This lecture concerns an antibody Fv, a paired heavy and light variable domain, and its target, a KTSC domain-containing protein from Bacteroidota; the sequence shown may be one domain of it. Structures and binding effects here are all computational predictions, and none comes from an experiment. Residues are numbered sequentially along each chain as shown, not by an antibody scheme.

Target sequence: MPSTVINKYYYKPELRILTIVYNSGSVYDYLDVPQEVFDEFRAAYSKGIFLNREIKPRFAYHKRS

Starting design, heavy then light: VH: QVQLVQSGAEVKKPGSSVKVSCKASGGSISSFYVSWVRQAPGQGLEWMGWILPSSGRTNYAQKFQGRVIITADESSNTAYMELNSLKSEDTAVYYCAKLELQIEDYEDLVVLFYEDIWGQGTMVTVSS VL: DIVLTQTPLSLPVSLGDQASISCRSSQSLLYGDGNNSLHWYLQKPGQSPKLLIYKASNRASGVPDRFSGSGSGTDFTLKISRVEAEDLGVYFCSQHDYLKPGTFGAGTKLELK

Folding the sequences together gives this model.
């Protein structure tokens, strides 16, 4: 089971890609994430809960090896 | 393994439009980008554009901007490429392809593609 | 646009020959993790292109080990150690940056004689 504890995140507005780096070292790139969704994620009290509720169900992703 | 099957050959008149379909099997079209590439007889390959079906976001080569419309229907697992205002120069085999992602770095994120799986191609002939 | 220049455009061979095809990029295709985003395709007569080598040197599934890719940055090479009849066709190199148009080399036709 991969860790759900977010270590770092990066967002590239021109690419609309949100990168999540977990404490486990797993890296996920969420595709075509709008700026307004990223702004909500950045402002969220619990980024992990927001990710699970608002991002994972809505956006395709690329998992890095 | 994903497979891409395209619609059959078409003969069109100048000024008309063509819509080519690309049905995925062995995987969800929502999980990857779809690229469209064409090849005029005896010529090389020319990229036309791509779509991310899960969001509908597209990117078109400038040469085709305003004439090409790329769409996808998640429920039928099918992508489409429509080319309008056809000319004889548009006579070509049209391919769809699954784009595999190559993503590097974190802060200076680099997103690159390569065409992993190709459809069988659809010949479109434009003649008067 | 990134221009890919292939040489030669036509490569006549006898079966059993070694073959070497060059692809030169107008800008570096070497990216952050040391990977090169240069790919090779084979298009046999009457068929769609088929992935042969990805990321400069990785053979796609089912590709025989007589095919090898090498190079880095701007200069790349595809080699066939012993050409077989099934290897005849047109070889394309390609690259595709997410923010830029995908581009292909003009192709190298591998043909008998």
């Amino acid at each position: 089971m991969p860790s759900t504890v977010i270590n770092k995140y990066y967002y590239k507005p021109e690419l609309r890609i949100l990168t999540i780096v977990y404490n486990s070292g797993s890296v996920y790139d969420y595709l075509d994430v709008p700026q307004e969704v990223f702004d909500e994620f950045r402002a969220a009290y619990s980024k992990g809960i927001f990710l699970n509720r608002e991002i994972k169900p809505r956006f395709a992703y690329h998992k890095r090896s | 393994q994903v497979q891409l099957v395209q619609s059959g050959a078409e003969v069109k008149k100048p000024g008309s439009s063509v819509k080519v379909s690309c049905k995925a099997s062995g995987g969800s079209i929502s999980s990857f980008y779809v690229s469209w590439v064409r090849q005029a007889p005896g010529q090389g390959l020319e990229w036309m554009g791509w779509i991310l079906p899960s969001s509908g976001r597209t990117n078109y080569a400038q040469k085709f901007q305003g004439r090409v419309i790329i769409t996808a229907d998640e429920s039928s697992n099918t992508a489409y490429m429509e080319l309008n205002s056809l000319k004889s120069e548009d006579t070509a085999v049209y391919y769809c392809a699954k784009l595999e992602l190559q993503i590097e770095d974190y802060e200076d994120l680099v997103v690159l593609f390569y065409e992993d799986i190709w459809g069988q191609g659809t010949m479109v002939t434009v003649s008067s | 646009d990134i221009v890919l220049t292939q040489t030669p455009l036509s490569l006549p061979v006898s079966l059993g020959d070694q073959a070497s095809i060059s692809c030169r990029s107008s800008q570096s295709l070497l990216y952050g993790d040391g990977n090169n985003s240069l790919h090779w395709y084979l298009q046999k007569p009457g068929q769609s292109p088929k992935l042969l080598i990805y990321k400069a040197s990785n053979r796609a599934s089912g590709v025989p080990d007589r095919f090898s890719g090498s190079g880095s940055g701007t200069d790349f090479t595809l080699k066939i150690s012993r050409v077989e009849a099934e290897d005849l066709g047109v070889y394309f190199c390609s690259q595709h940056d997410y923010l830029k148009p995908g581009t292909f080399g003009a192709g190298t036709k591998l043909e008998l004689k």

In the predicted starting complex, the heavy chain does most of the work. In CDR-H1, Tyr33 packs against the target's Leu31. In CDR-H2, Ser55 hydrogen-bonds to the target's Asp32, and Arg57 forms a salt bridge with that same Asp32, although the target's Arg16, also positive, is close by. CDR-H3 supplies the largest surface. Leu101 and Ile103 lie along the target's Leu31, Asp29, His62 and Arg64; Tyr106 reaches Tyr10, Val21, Val27 and Arg64; Leu109 and Val111 cover Ile17, with Leu109 also meeting Lys12 and Leu15. The light chain adds Tyr98 and Leu99, both against the target's Leu15.

Each trial alters the best design so far, and its changes are kept only if the result ranks higher.

Q: Trial 1 makes two heavy-chain changes, R57K in CDR-H2 and L101F in CDR-H3. One keeps a positive charge, the other a hydrophobic side chain. Do they help?

A: The pair is computed to be unfavorable, so the starting design remains the best design so far. Arg57 has its salt bridge with the target's Asp32, and Leu101 packs on Leu31 and His62. The model does not place the replacements reliably, so the contacts cannot say which change hurts.

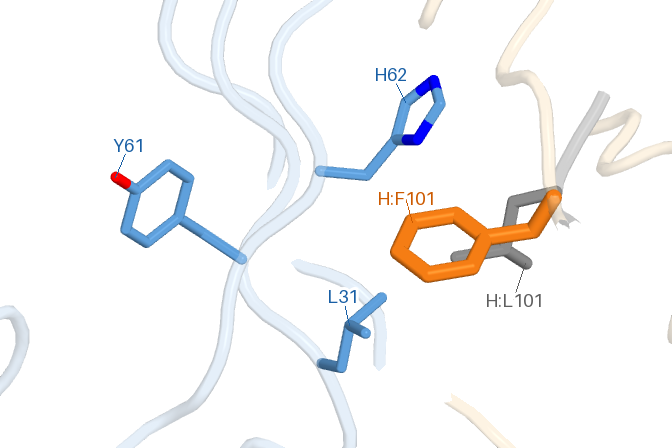
Heavy L101F laid onto the earlier design's pose, with the old side chain gray, the new one orange, and the target's Leu31, Tyr61 and His62 blue. These views use one predicted model apiece and draw its polar contacts as dashes; the text goes by what most predictions agree on, which may be fewer bonds.

Q: Trial 2 combines heavy S30R in CDR-H1, S55N in CDR-H2 and V111T in CDR-H3. What happens when three loops change at once?

A: The combination is disfavored by the calculation and is not kept. Ser30 only grazes the target's Ala60, whereas Ser55 hydrogen-bonds to Asp32 and Val111 packs on Ile17. None of the new side chains has a dependable modelled position. Thr111 is more polar than Val beside Ile17, which may contribute, but the three effects cannot be separated.

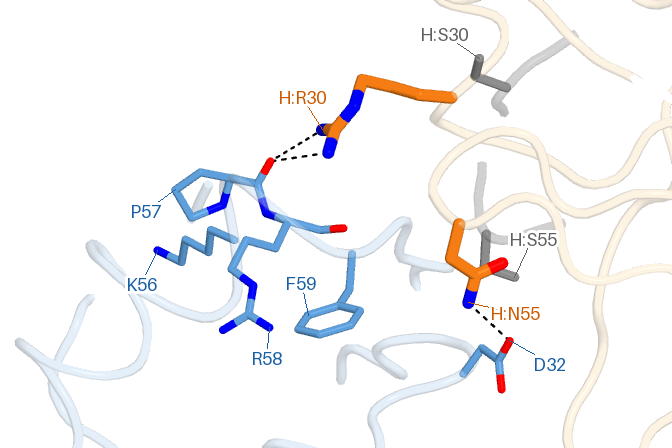
Heavy S55N and S30R, shown near the target's Asp32, Lys56, Pro57, Arg58 and Phe59.

Q: Trial 3 tests one change in CDR-H2, heavy L52W. Does a much larger aromatic side chain serve better here?

A: It scores below the best design so far, which stays as it is. Leu52 makes only light contact with the target's Leu31 and Asp32. Trp52 lacks a trustworthy pose, but its bulk is a plausible reason for the loss.

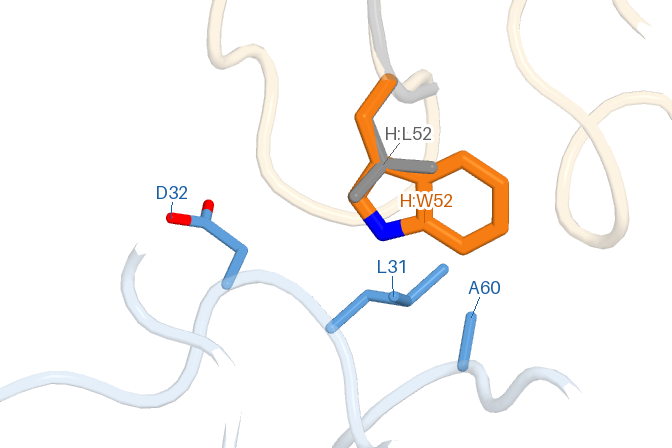
Heavy L52W laid onto the earlier design's pose, near the target's Leu31, Asp32 and Ala60.

Q: Trial 4 makes heavy V111I, near the end of CDR-H3. Is one more carbon on a hydrophobic side chain an advantage?

A: Predicted binding is reduced, and Val111 stays. Val111 already packs on the target's Ile17. Ile is just as hydrophobic in kind, so polarity is not the issue; the added size may fit poorly in this setting, though the uncertain pose cannot confirm it.

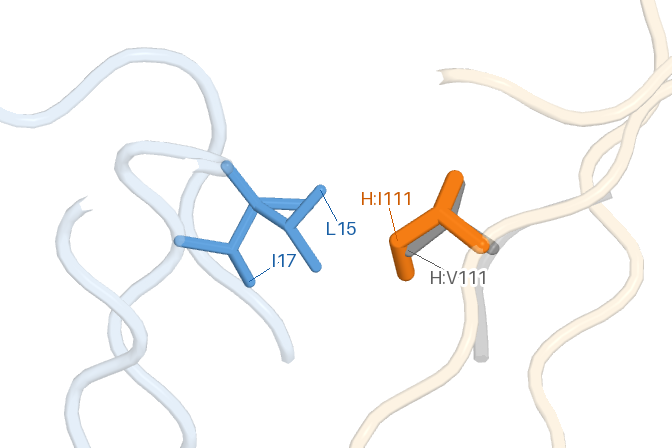
Heavy V111I beside the target's Leu15 and Ile17.

Q: Trial 5 makes heavy D105N in CDR-H3, removing a negative charge while barely changing size. Does the charge matter?

A: The change is superior by the score, and Asn105 is carried forward. Residue 105 keeps its backbone hydrogen bond to the target's Arg64, a contact that does not depend on the side chain's charge. Neighboring Tyr106 also gains packing on Thr19. The Asp charge is apparently not needed here.

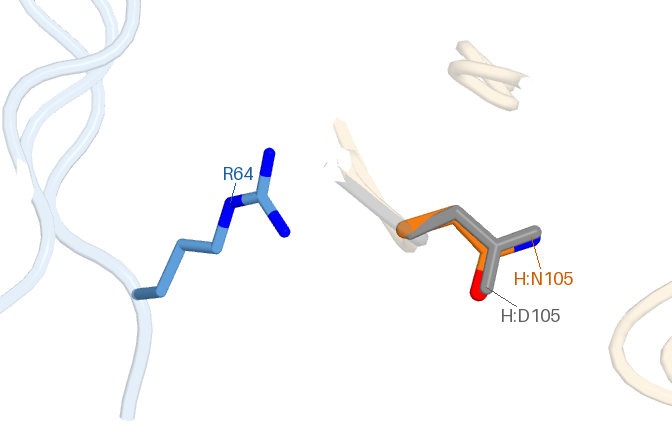
Heavy D105N beside the target's Arg64.

Q: Trial 6 makes heavy E104Y and L109P, both in CDR-H3. What do an aromatic and a proline do to this loop?

A: Together they are computed to be favorable, and both are carried forward. Tyr104, like Glu104, only brushes the target's Arg64. Pro109 keeps Lys12 but gives up Leu15 and Ile17. Elsewhere, Asp108 gains a salt bridge with Lys12 and Ile103 packs on Arg64, while Tyr33 loses Leu31 and Glu107 loses its backbone hydrogen bond to Lys12. The new salt bridge may help offset the losses, but neither change can be credited alone.

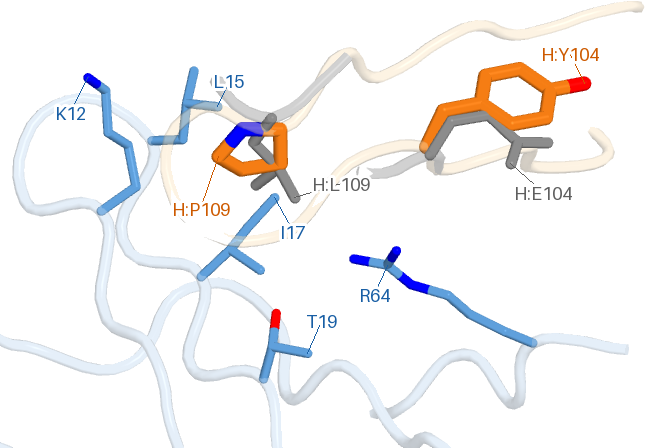
Heavy L109P and E104Y, with the target's Lys12, Leu15, Ile17, Thr19 and Arg64.

Q: Trial 7 brings together heavy S55Y in CDR-H2 with I103E and P109D in CDR-H3. Can the interface take a bulky ring and two new negative charges?

A: The trio scores far below the best design so far, and none of it is kept. Ser55 bonds to the target's Asp32, Ile103 packs on Asp29, His62 and Arg64, and Pro109 rests on Lys12. The replacements cannot be placed with confidence. Glu103 would bring a negative charge near Asp29, a possible penalty, but the blame remains shared.

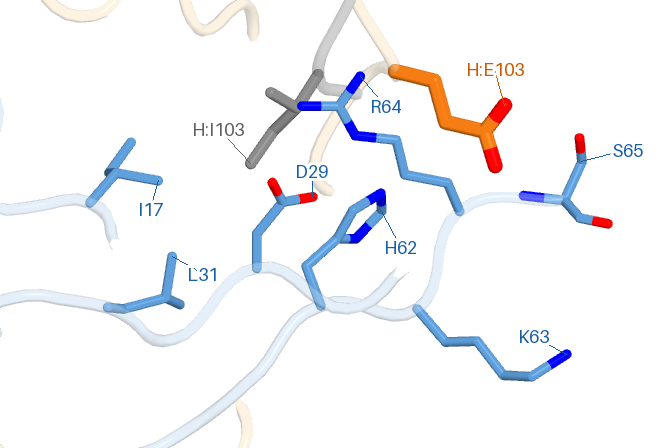
Heavy I103E laid onto the earlier design's pose, near the target's Ile17, Asp29, Leu31, His62, Lys63, Arg64 and Ser65.

Q: Trial 8 makes heavy Y106Q and P109R in CDR-H3. Can polar and charged groups replace a tyrosine and a proline?

A: Predicted binding is greatly reduced, so Tyr106 and Pro109 stay. Tyr106 spans the target's Tyr10, Thr19, Val21, Val27 and Arg64, and Gln has no aromatic ring to cover that surface. This probably matters, but P109R changes too and neither new side chain is modelled securely.

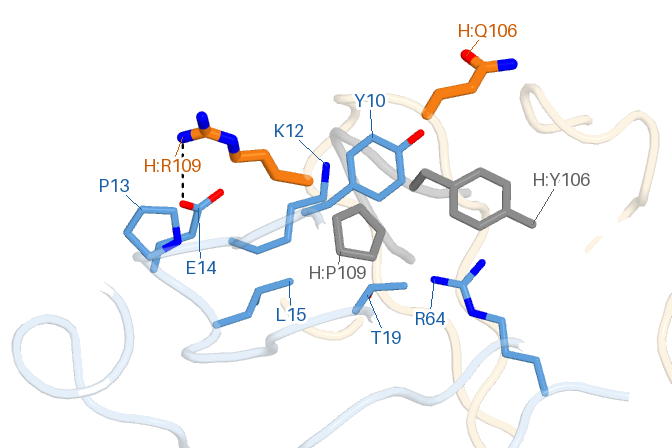
Heavy Y106Q and P109R, with the target's Tyr10, Lys12, Pro13, Glu14, Leu15, Thr19 and Arg64.

Q: Trial 9 pairs heavy L52F in CDR-H2 with Y106K in CDR-H3. Can extra contact in one loop pay for a charge in the other?

A: The pair is strongly disfavored by the calculation and is dropped. Phe52 holds the target's Leu31 and adds Asp32 and Ala60. Arg57 gains packing on Arg16, Pro109 a backbone hydrogen bond to Lys12, and Val111 packing on Leu15. Lys106, however, keeps only Tyr10 from Tyr106's wide set. Losing that aromatic coverage is a likely cause, though L52F may also contribute.

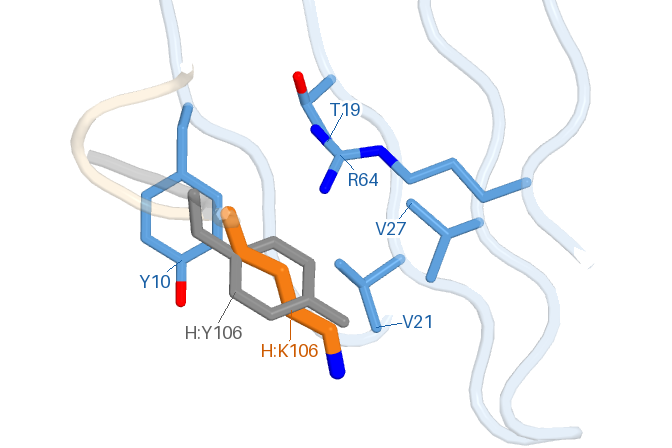
Heavy Y106K beside the target's Tyr10, Thr19, Val21, Val27 and Arg64.

Q: Trial 10 makes heavy Q102E in CDR-H3, swapping a neutral side chain for a negative one of similar size. Does it matter?

A: Predicted binding is improved, and Glu102 is carried forward. Gln102 only skims the target's His62, and Glu102 has no lasting contact with the target at all. The contacts therefore do not explain the gain.

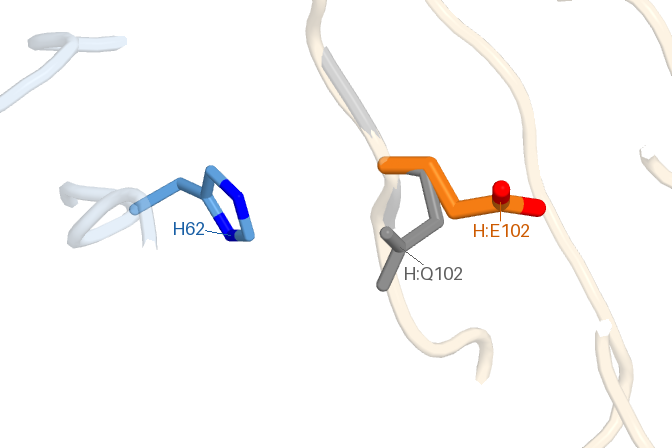
Heavy Q102E near the target's His62.

Q: Trial 11 returns to CDR-H2 with heavy L52N. Could a polar side chain do well near Asp32?

A: It is inferior by the score, and Leu52 stays. Asn52 does form a hydrogen bond to the target's Asp32, but the packing of Leu52 on Leu31 disappears. The new polar contact apparently does not repay the lost hydrophobic one.

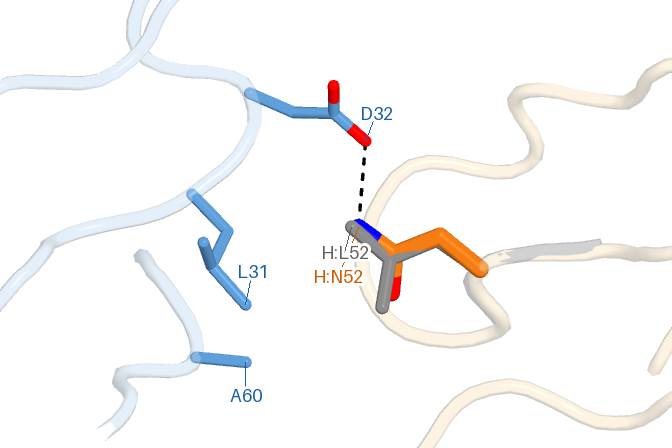
Heavy L52N near the target's Leu31, Asp32 and Ala60.

Q: Trial 12 makes heavy L52Y at the same position. Does a side chain both aromatic and polar do the job?

A: No, this change is computed to be highly unfavorable, and it is not kept. Tyr52 packs on the target's Asp32 instead of Leu31, and Leu101 loses His62. Arg57 gains Arg16, Pro109 gains Leu15 and Val111 gains Ile17, yet the score falls. Tyr's larger size may disturb the packing that Leu52 allows.

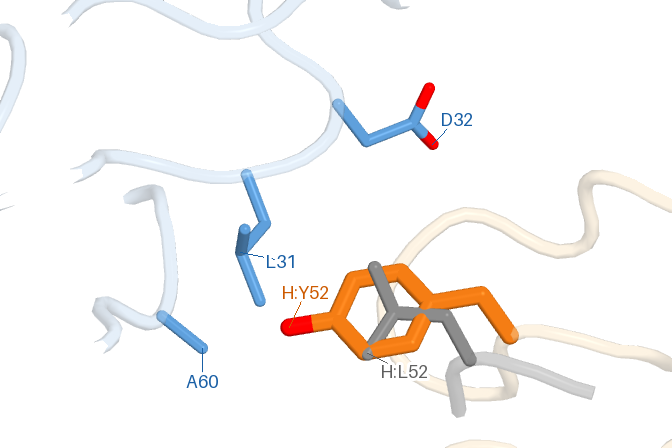
Heavy L52Y near the target's Leu31, Asp32 and Ala60.

Q: Trial 13 makes heavy Y106S in CDR-H3, this time on its own. How much does the large side chain contribute?

A: Ser106 scores far below the best design so far, and Tyr106 stays. Only the contact with the target's Tyr10 survives; Thr19, Val21, Val27 and Arg64 are lost. With no other change involved, the fall points to the small Ser being unable to cover this surface.

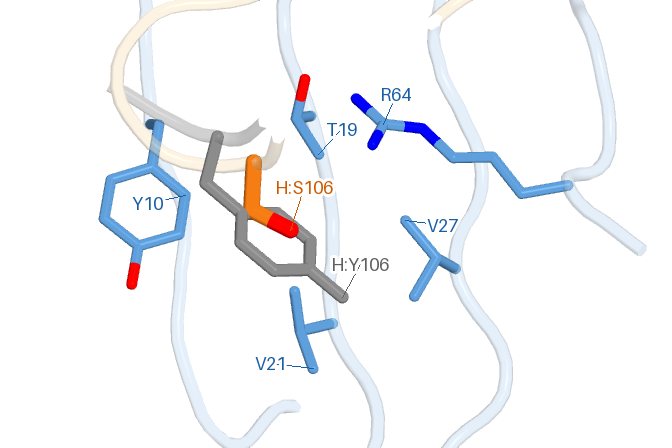
Heavy Y106S beside the target's Tyr10, Thr19, Val21, Val27 and Arg64.

Q: Trial 14 turns to the light chain with L99T in CDR-L3. Does this hydrophobic side chain matter as much?

A: Predicted binding is essentially unchanged, and Leu99 is retained. Its packing on the target's Leu15 shrinks to a light touch with Thr99. This contact therefore seems to carry little of the predicted binding.

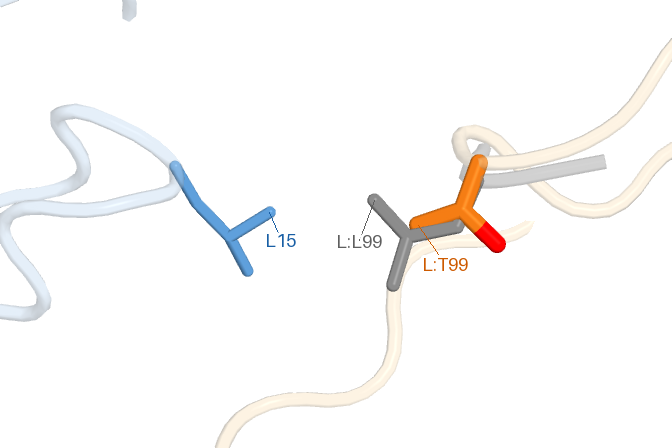
Light L99T beside the target's Leu15.

Q: Trial 15 makes heavy S55E and R57H, both in CDR-H2. What follows from altering both partners of Asp32?

A: The pair is far inferior by the score, and Ser55 and Arg57 stay. Glu55 gains a salt bridge with the target's Arg58 and packs on Phe59, but sits near the like-charged Asp32. His57 still hydrogen-bonds to Asp32 without Arg57's salt bridge, and Pro109 gains Leu15. Repulsion at Asp32 is a reasonable suspect, though the two changes are not separated.

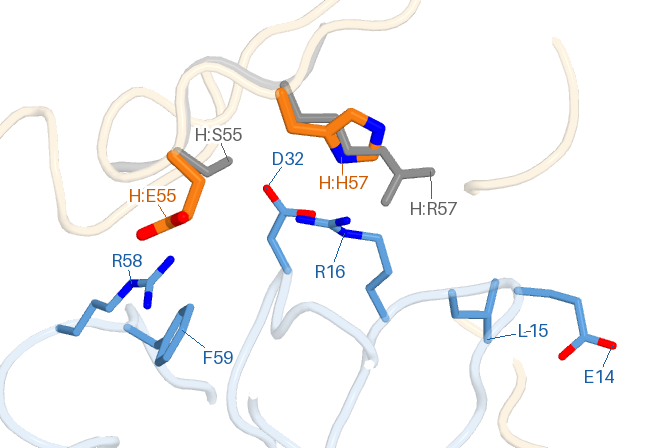
Heavy S55E and R57H, with the target's Glu14, Leu15, Arg16, Asp32, Arg58 and Phe59.

Q: Trial 16 joins heavy L52D and S55T in CDR-H2 with light L99G in CDR-L3. Can the interface absorb all three?

A: The calculation strongly disfavors them together, and all three are dropped. Leu52 packs on the target's Leu31, Ser55 bonds to Asp32 and Leu99 meets Leu15; the new side chains have no settled pose. A charged Asp52 is poorly suited to Leu31, but the loss cannot be assigned to it alone.

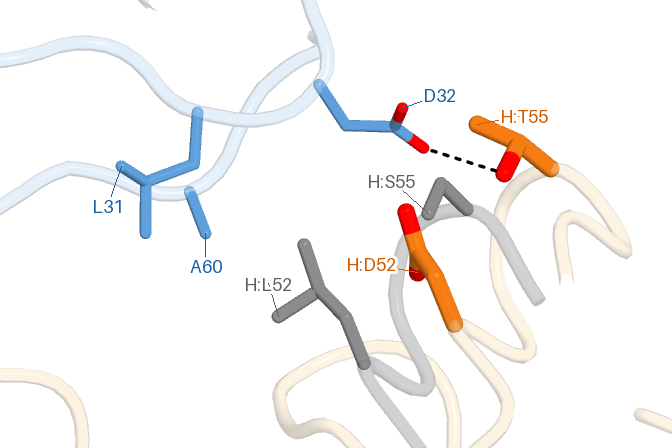
Heavy S55T and L52D near the target's Leu31, Asp32 and Ala60.

Q: Trial 17 makes heavy N105Y in CDR-H3. Would a larger side chain find more to hold?

A: It finds more, yet predicted binding is sharply reduced, and Asn105 stays. Tyr105 packs on the target's Tyr10, Thr19 and Arg64 and hydrogen-bonds to the latter two. Glu100 bonds to His62, and Ile103 gains Ile17 and a backbone hydrogen bond to Arg64. In exchange, Leu101 loses Leu31, Ile103 loses His62 and Tyr106 loses Tyr10. The bulky ring probably disrupts its neighbors' packing.

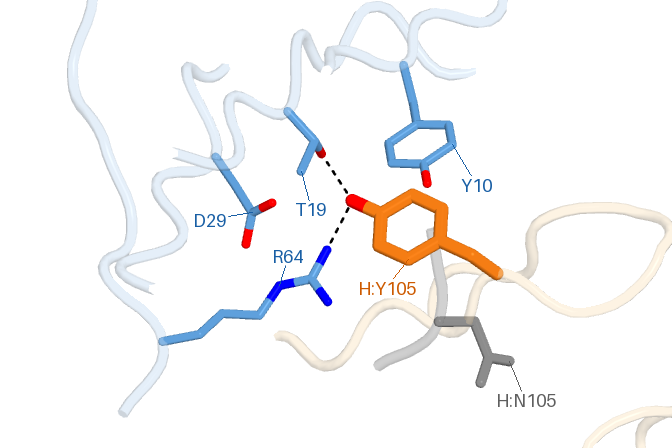
Heavy N105Y with the target's Tyr10, Thr19, Asp29 and Arg64.

Q: Trial 18 combines heavy Y106F, V111I and E115M, all in CDR-H3. What do three more hydrophobic side chains do together?

A: They are favored by the calculation, and all three are carried forward. Phe106 keeps the target's Tyr10, Thr19, Val21 and Val27, losing only Arg64. Ile111 packs on Leu15 and Ile17, which Val111 merely grazes, and Ile103 also gains Ile17. Residue 115 has no steady contact before or after. Added hydrophobic contact may explain the gain, but no single change earns the credit.

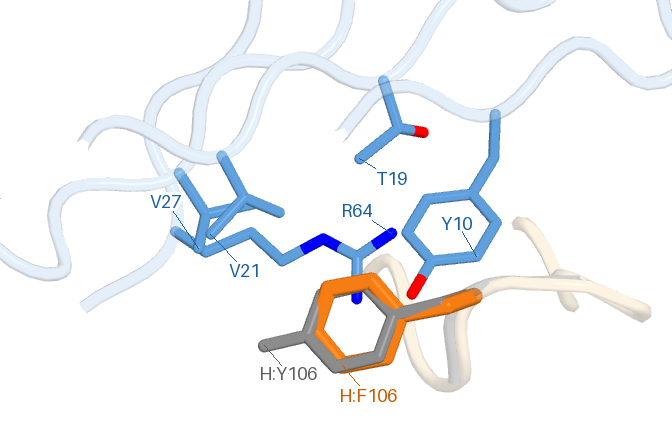
Heavy Y106F beside the target's Tyr10, Thr19, Val21, Val27 and Arg64.

The design from trial 18 is the overall best, and it scores far above the starting design. It carries heavy Q102E, E104Y, D105N, Y106F, L109P, V111I and E115M; the light chain is unchanged.

Final design, heavy then light: VH: QVQLVQSGAEVKKPGSSVKVSCKASGGSISSFYVSWVRQAPGQGLEWMGWILPSSGRTNYAQKFQGRVIITADESSNTAYMELNSLKSEDTAVYYCAKLELEIYNFEDPVILFYMDIWGQGTMVTVSS VL: DIVLTQTPLSLPVSLGDQASISCRSSQSLLYGDGNNSLHWYLQKPGQSPKLLIYKASNRASGVPDRFSGSGSGTDFTLKISRVEAEDLGVYFCSQHDYLKPGTFGAGTKLELK

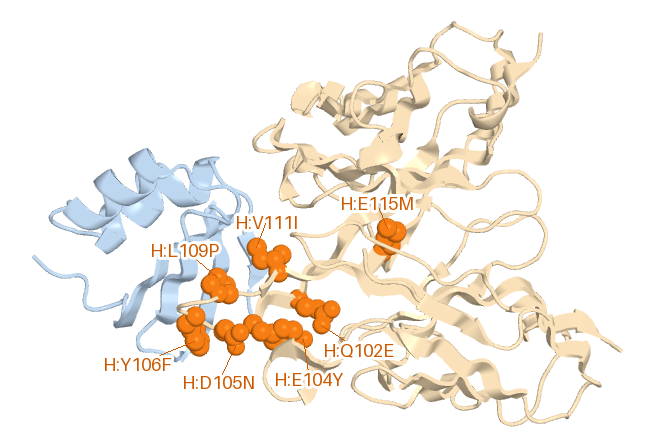
The whole final complex, with the target pale blue, the binder pale orange, and the side chains that differ from the start shown as orange spheres.

What does this target want from a binder? The predictions favor a large aromatic side chain at heavy 106, over the target's Tyr10, Thr19, Val21 and Val27. Ser alone is far worse there, Gln and Lys fare badly in combinations, and Phe appears in a favored one. At heavy 52 they favor Leu against Leu31: Trp, Asn and Tyr each lose alone, and Phe and Asp lose in company.

Near Asp32, the predictions favor keeping Ser55 and Arg57, and avoiding a new negative charge. Every replacement tried at either position loses, but always alongside other changes, so the evidence is indirect. At heavy 105, compact, neutral Asn beats both Asp and bulky Tyr.

Other lessons are more tentative. Hydrophobic Leu101 and Ile103 remain in the best design, and their replacements lose only in combinations. Pro109 sits well by Lys12 in a favored pair, while Asp and Arg there belong to losing sets. Ile111 loses alone in the starting design but belongs to the final favored trio, so its value may depend on its surroundings. Light Leu99 tolerates Thr. Above all, a longer list of contacts does not guarantee a better prediction.